User: What is the target, and where does the binder sit?

Reply: The target is a DUF559 domain-containing protein from a Gemmatimonadota bacterium, possibly just one domain of it. The modelled site spans helical surfaces, nearby loops and a strand near the N-terminus. All structures and binding effects here come from prediction, not laboratory measurement.

User: The target sequence is MPSCHATFRSLRRGSGLERRGPTQEFRAMDPLRHPTSAQRFAIARQLRRATTPAERHAWSLLRNRGVLGLKFRRQHVLHGFIVDFYCAGERLIVELEGDAHDGSDRQAYDAARAAFLKAAGYRVVRIRNRDVARERLAALLREALRRPPPVDCL

The starting design, a 70-residue minibinder, is QTIEEKIEEALEEVEKILDPKDFFPQFFMFKLKGKTFFLLLNRKGNVFKGALFEEDPNGEPVLVLVLEIQ

Computed backbone of the complex, before any changes:
């Protein structure tokens, strides 16, 4: 069951006040100016413009309502993310993923990104590049559509 | 001391280092009281929207706080 969570809201951003109180652990997470491997991956994914062979293959299957009659768009922007494929009528996102051994930081980012989009009320389907096939897509999409979209908590 | 207090402290730290020219989304991993958290922060116009997740025992993110900074 989706549930909404405590919300932090600030109406004044960047007060300019000196940092107060965070532990040494917060200082260790200062990756905005010194990107970690996970951050470098996140940036690269957002800046990627060229399609891959897997993306072209998936599009050849999804275009023109080719799977389950669903209308998809490519490289659509949602909440600042460029998602691989998006079906607005079903609030449904399809994301292609590379090889599973890409490192733990990349896996953490991919999981957090999917969780973010789900919290925003979208169905998210993740499929590995090597698994892209018409019947596999149809099965995954059919399963995702058996339940309503998650509650929008954002 | 609540999870919200820790999150507010983390947000103050993030705000001190944010630059309008930074690329988004921004992704942070940090520990607090032995637990691992993920902060995914995105910008939509002049508003920062984010989500903070706690890593569960299986390594999966569980949403614990939604952020909106204007």
């Amino acid at each position: 069951m989706p549930s909404c969570h405590a919300t932090f809201r600030s109406l004044r951003r960047g007060s300019g006040l000196e940092r107060r109180g965070p532990t040494q652990e917060f200082r260790a997470m200062d990756p905005l100016r010194h990107p970690t491997s996970a951050q470098r991956f996140a940036i690269a994914r957002q800046l990627r413009r060229a399609t891959t062979p897997a993306e072209r293959h998936a599009w050849s299957l999804l275009r023109n309502r080719g799977v389950l009659g669903l209308k998809f768009r490519r490289q659509h922007v949602l909440h600042g993310f460029i998602v691989d494929f998006y079906c607005a009528g079903e609030r449904l996102i399809v994301e292609l993923e590379g090889d599973a051994h890409d490192g733990s930081d990349r896996q953490a980012y991919d999981a957090a990104r999917a969780a973010f989009l789900k919290a925003a009320g979208y169905r998210v389907v993740r499929i590995r590049n090597r698994d892209v096939a018409r019947e596999r897509l149809a099965a995954l999409l059919r399963e995702a559509l058996r339940r309503p979209p998650p509650v929008d908590c954002l | 001391q609540t999870i919200e207090e820790k999150i507010e402290e983390a947000l103050e730290e993030v705000e001190k280092i944010l630059d309008p020219k930074d690329f988004f989304p921004q992704f942070f991993m940090f520990k607090l009281k032995g637990k691992t958290f993920f902060l995914l922060l995105n910008r939509k116009g002049n508003v920062f929207k984010g989500a903070l997740f706690e890593e569960d025992p299986n390594g999966e993110p569980v949403l614990v706080l939604v952020l909106e900074i204007q």

The first mutation is F24E, in a binder loop where the phenylalanine only grazes target Q46. What happens?

Reply: Predicted binding is essentially unchanged, so the starting sequence remains the working design. The glutamate finds no steady partner. The phenylalanine probably contributes little in this pose.

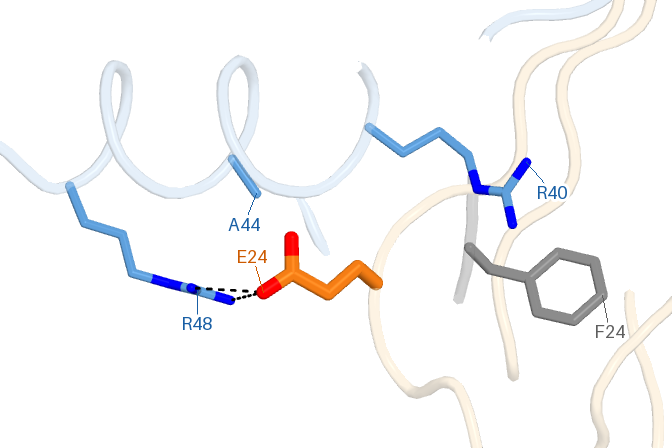
F24E near target R40, A44 and R48, with the old side chain gray, the new one orange and target residues blue. Throughout, dashed lines are the polar contacts of just the one model drawn; the discussion ignores those that don't recur across predictions.

User: What about L40F? This leucine, on the binder's second strand, rests against target F81, Y109, R113 and F116.

Reply: The predicted effect is positive, and L40F enters the working design. The ring contacts target F81, A112, R113 and F116 as the pose adjusts. A larger, flat side chain probably fills this partly aromatic patch better.

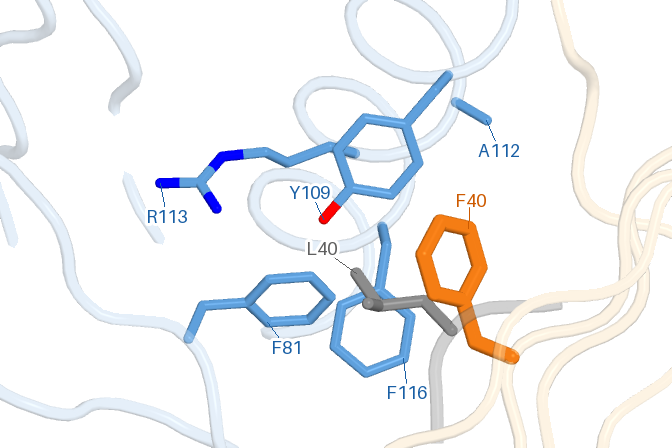
L40F with target F81, Y109, A112, R113 and F116.

User: On the same strand, binder F38 lies against target A108 and A112. How does F38Y fare?

Reply: It scores far below the working design in the predictions. Tyrosine touches the same alanines, but the pose moves. Their methyl groups offer no hydrogen bond, so the added hydroxyl may be hard to accommodate.

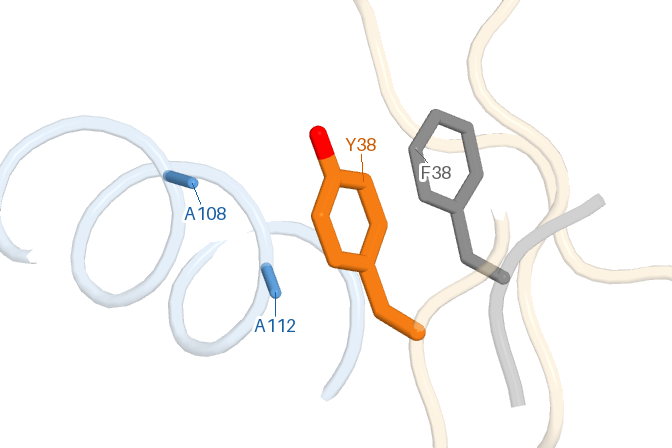
F38Y with target A108 and A112.

User: M29R changes a methionine on the binder's first strand that brushes target F26, D105 and A108.

Reply: Predicted binding is reduced. The arginine forms a salt bridge with target D105, while binder P61 loses touch with target A112. The new ion pair may not repay the cost of shedding water and shifting the pose.

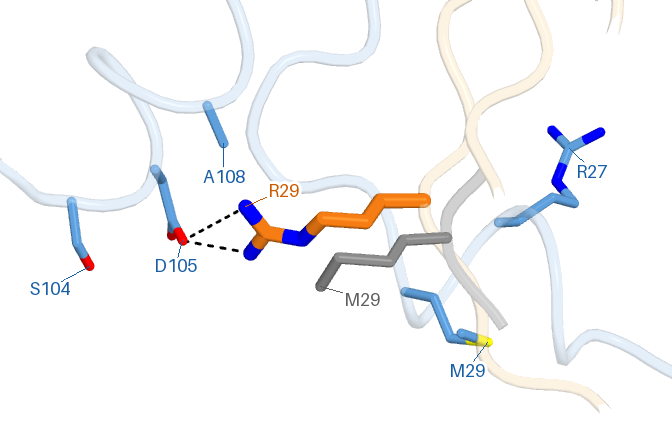
M29R with target R27, M29, S104, D105 and A108.

User: Next door, binder F30 leans on target F26. What does F30W do?

Reply: The prediction stays about level, and F30 is kept. Tryptophan meets target M29 instead, and the binder's fourth strand rearranges its pairing with the target. Gains and losses appear to cancel.

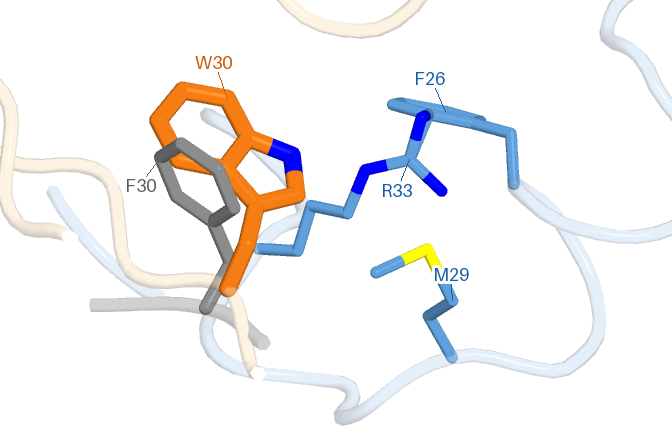
F30W with target F26, M29 and R33, the old binder laid onto the new pose.

User: On that fourth strand, L63 makes a backbone hydrogen bond to target H5 and touches H5 and C153. And L63F?

Reply: The predicted effect is strongly negative. The ring lies against target C4, A119 and C153, and the bond to H5 disappears. Binder V66 also trades its backbone partners, target A6 and F8, for R9. The extra bulk may push the strand out of position.

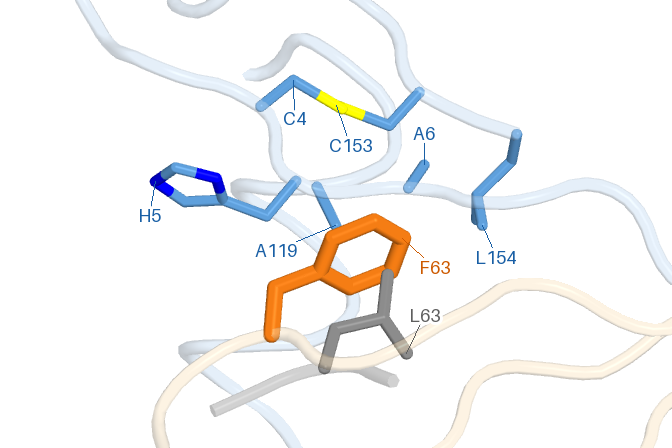
L63F with target C4, H5, A6, A119, C153 and L154.

User: Binder N42, on the second strand, hydrogen-bonds to the backbone of target H79. What follows from N42S?

Reply: The model places it below the working design. Serine hardly reaches target H79, and is probably too short to keep the bond.

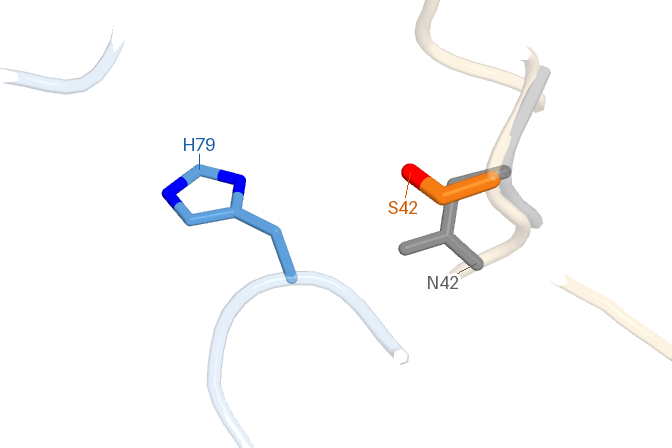
N42S with target H79, the old binder laid onto the new pose.

User: How about F38W, at the binder phenylalanine facing target A108 and A112?

Reply: Predicted binding is sharply reduced. Tryptophan keeps both alanines and adds target A111, but binder P61 loses target A112. The larger ring may hold the surfaces apart despite touching more itself.

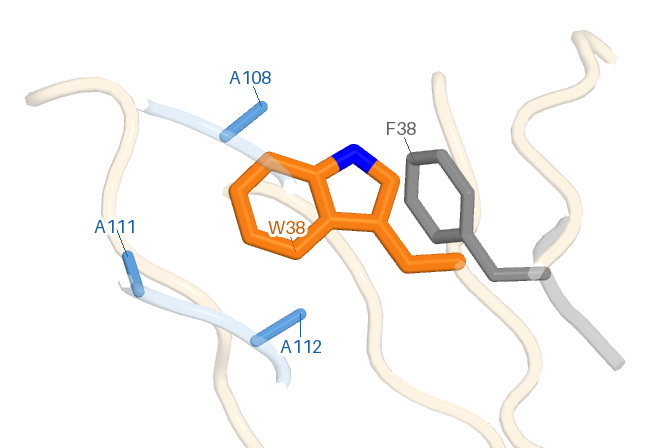
F38W with target A108, A111 and A112.

User: F28Y alters a ring on the binder's first strand that contacts target F26.

Reply: Here the predicted effect is negative. Tyrosine sits against target D30 and R33 instead. It may be giving up a favorable nonpolar contact without gaining a hydrogen bond.

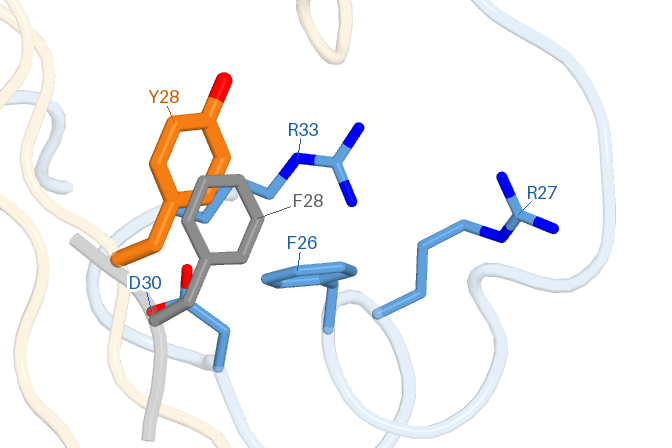
F28Y with target F26, R27, D30 and R33.

User: And F38L, putting a smaller side chain where the binder's ring meets target A108 and A112?

Reply: Its prediction scores well below the working design. Leucine retains only target A112, and binder F27 loses its own contact with that alanine. Being hydrophobic seems insufficient here without the right shape.

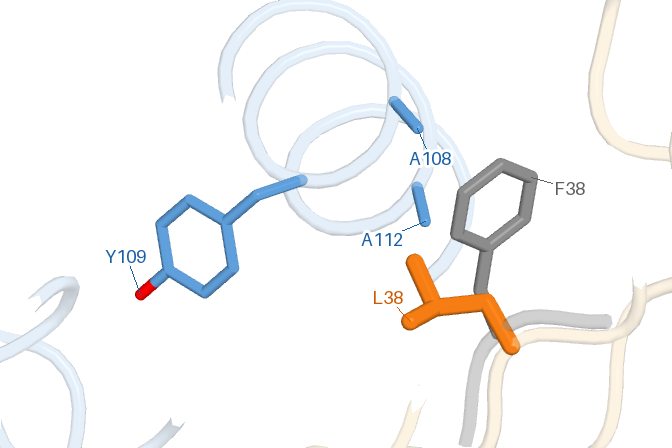
F38L with target A108, Y109 and A112, the old binder laid onto the new pose.

User: Binder P61, on the fourth strand, nestles against target A111, A112 and A115. What does P61M bring?

Reply: A large reduction in predicted binding. Methionine touches the same alanines, but binder E68 loses its salt bridge to target R9, and binder Q70 its backbone bond to target S10. Compact, rigid proline may help position the whole strand.

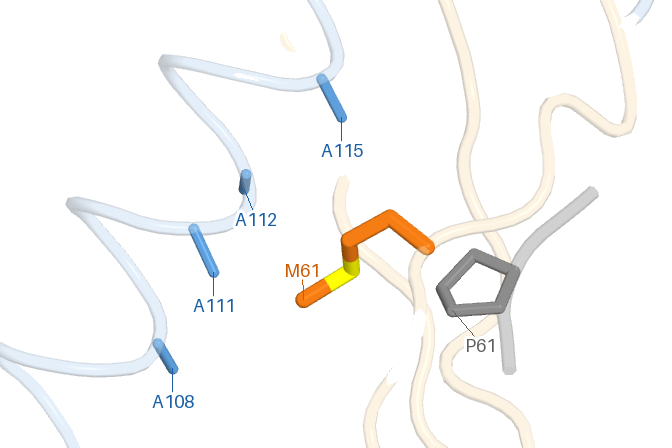
P61M with target A108, A111, A112 and A115.

User: Besides that salt bridge, binder E68 pairs its backbone with target F8 and S10. What about E68I?

Reply: The predicted effect is heavily negative. Isoleucine keeps the backbone bonds and touches target T7, but cannot form the salt bridge. Losing the charge beside this arginine-rich stretch is a plausible cause.

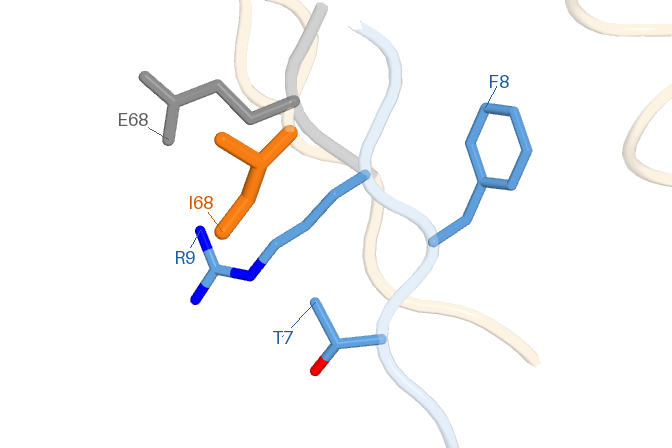
E68I with target T7, F8 and R9.

User: V64K is on the same binder strand, where the valine's backbone bonds to that of target A6.

Reply: Modelled binding is reduced. The backbone bond survives, so the contacts do not explain the result. Lysine's lower preference for strands could contribute.

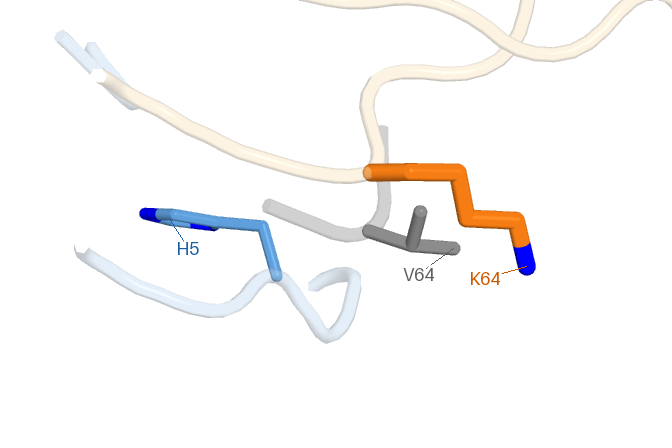
V64K with target H5.

User: Binder F40 sits among target F81, A112, R113 and F116. How does F40N compare?

Reply: It scores far below the working design, and the model cannot place the binder reliably, so no new contacts can be trusted. A small polar amide probably cannot cover this patch as leucine or phenylalanine does.

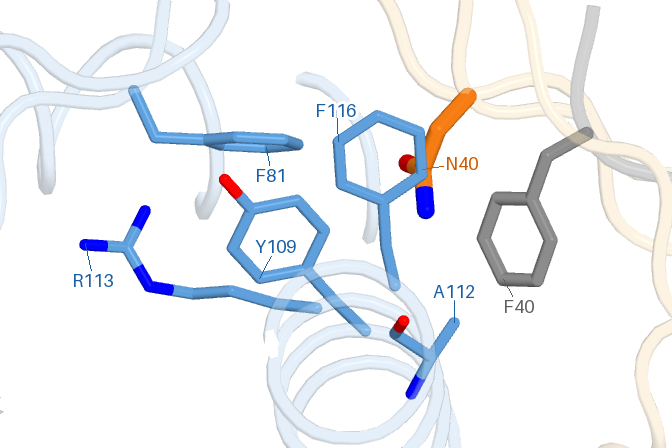
F40N with target F81, Y109, A112, R113 and F116.

User: N42R replaces the binder asparagine that bonds to the backbone of target H79. What is the result?

Reply: Predicted binding is improved, and N42R joins L40F in the working design. Arginine keeps the bond and also lies along target H79 and G80. Taken with the serine result, this suggests that reach matters. The fourth strand's pairing shifts too, with binder V64 now bonded to target T7, so the gain may not be purely local.

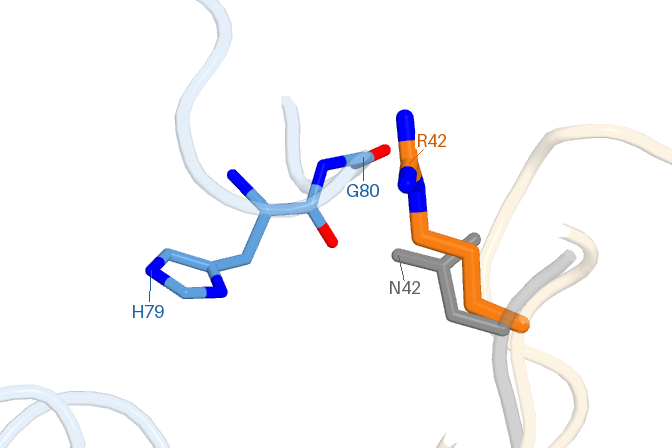
N42R with target H79 and G80, the old binder laid onto the new pose.

User: In this pose, binder F38 rests on target A112. What does F38T do?

Reply: The predicted effect is markedly negative. Threonine still touches target A112, but binder F27 loses it as the pose moves. With larger, smaller and more polar replacements all faring badly, phenylalanine seems to fit this space closely.

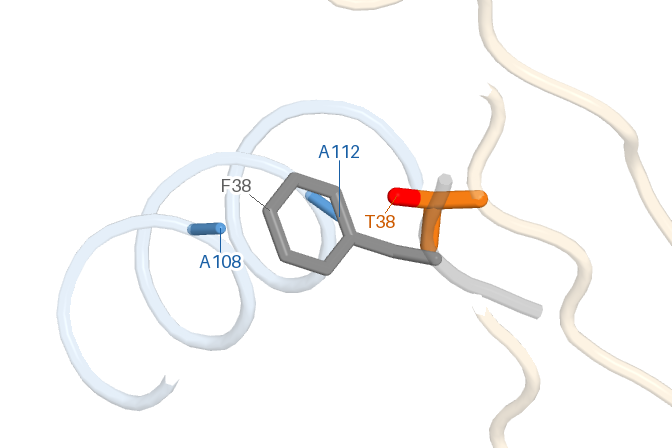
F38T with target A108 and A112.

User: P25T changes a proline in a binder loop that contacts target G80 and F81.

Reply: The prediction scores above the working design, so P25T is carried forward. Threonine keeps both contacts and hydrogen-bonds to the backbone of target H79, while its own backbone bonds to target Q46 and G80. Unlike proline, it offers a hydroxyl and a backbone NH, which probably suit this loop's exposed polar groups.

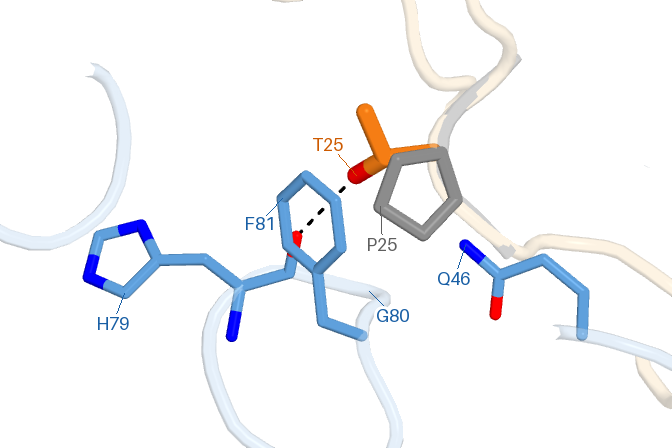
P25T with target Q46, H79, G80 and F81.

User: Beside it, binder F24 now touches target Q46 and I82. What about F24M?

Reply: Predicted binding is about the same, and F24 stays. Methionine settles against target G80, F81 and I82, while binder F48 loses target R13. Together with the glutamate round, this suggests a tolerant position.

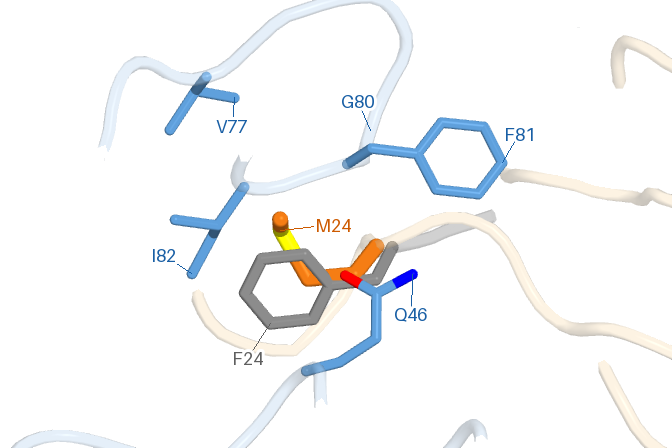
F24M with target Q46, V77, G80, F81 and I82.

User: Which design comes out best overall?

Reply: The one carrying P25T/L40F/N42R. It scores far above the start in the predictions, and its modelled interface is confident.

Its sequence is QTIEEKIEEALEEVEKILDPKDFFTQFFMFKLKGKTFFLFLRRKGNVFKGALFEEDPNGEPVLVLVLEIQ

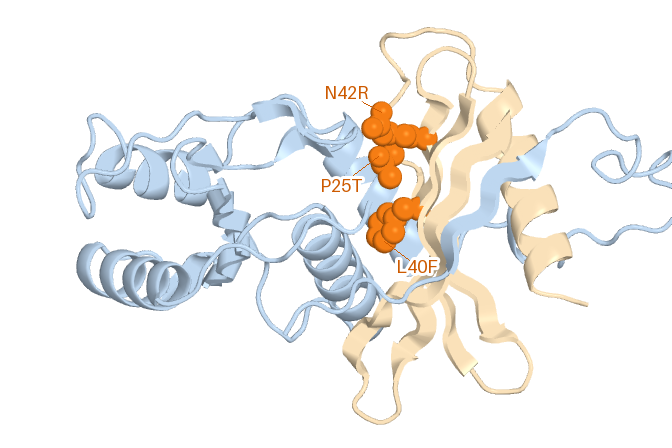
The final complex, with the target pale blue, the binder pale orange and side chains that differ from the start as orange spheres.

User: So what does this target want from a binder?

Reply: The predictions favor closely fitted nonpolar side chains over the target helix running from A108 to F116. On the binder, that means phenylalanine at 40 against target F81 and F116, phenylalanine at 38, and compact proline at 61 over the alanines.

At the target's H79 and G80 loop, they favor polar side chains that can reach its backbone: binder threonine at 25 and arginine at 42, although the final model shows that arginine only resting against H79.

The binder's fourth strand pairs with the target's N-terminal strand and does best keeping L63, V64 and E68. The salt bridge from binder E68 is absent in the final model, so its role is uncertain.

Binder positions 24 and 30 tolerate the substitutions tried. The predictions argue against replacing F38, adding bulk at 61 or 63, small polar residues at 40, a shorter side chain at 42, a hydroxyl on the ring at 28, and positive charge at 29 or 64.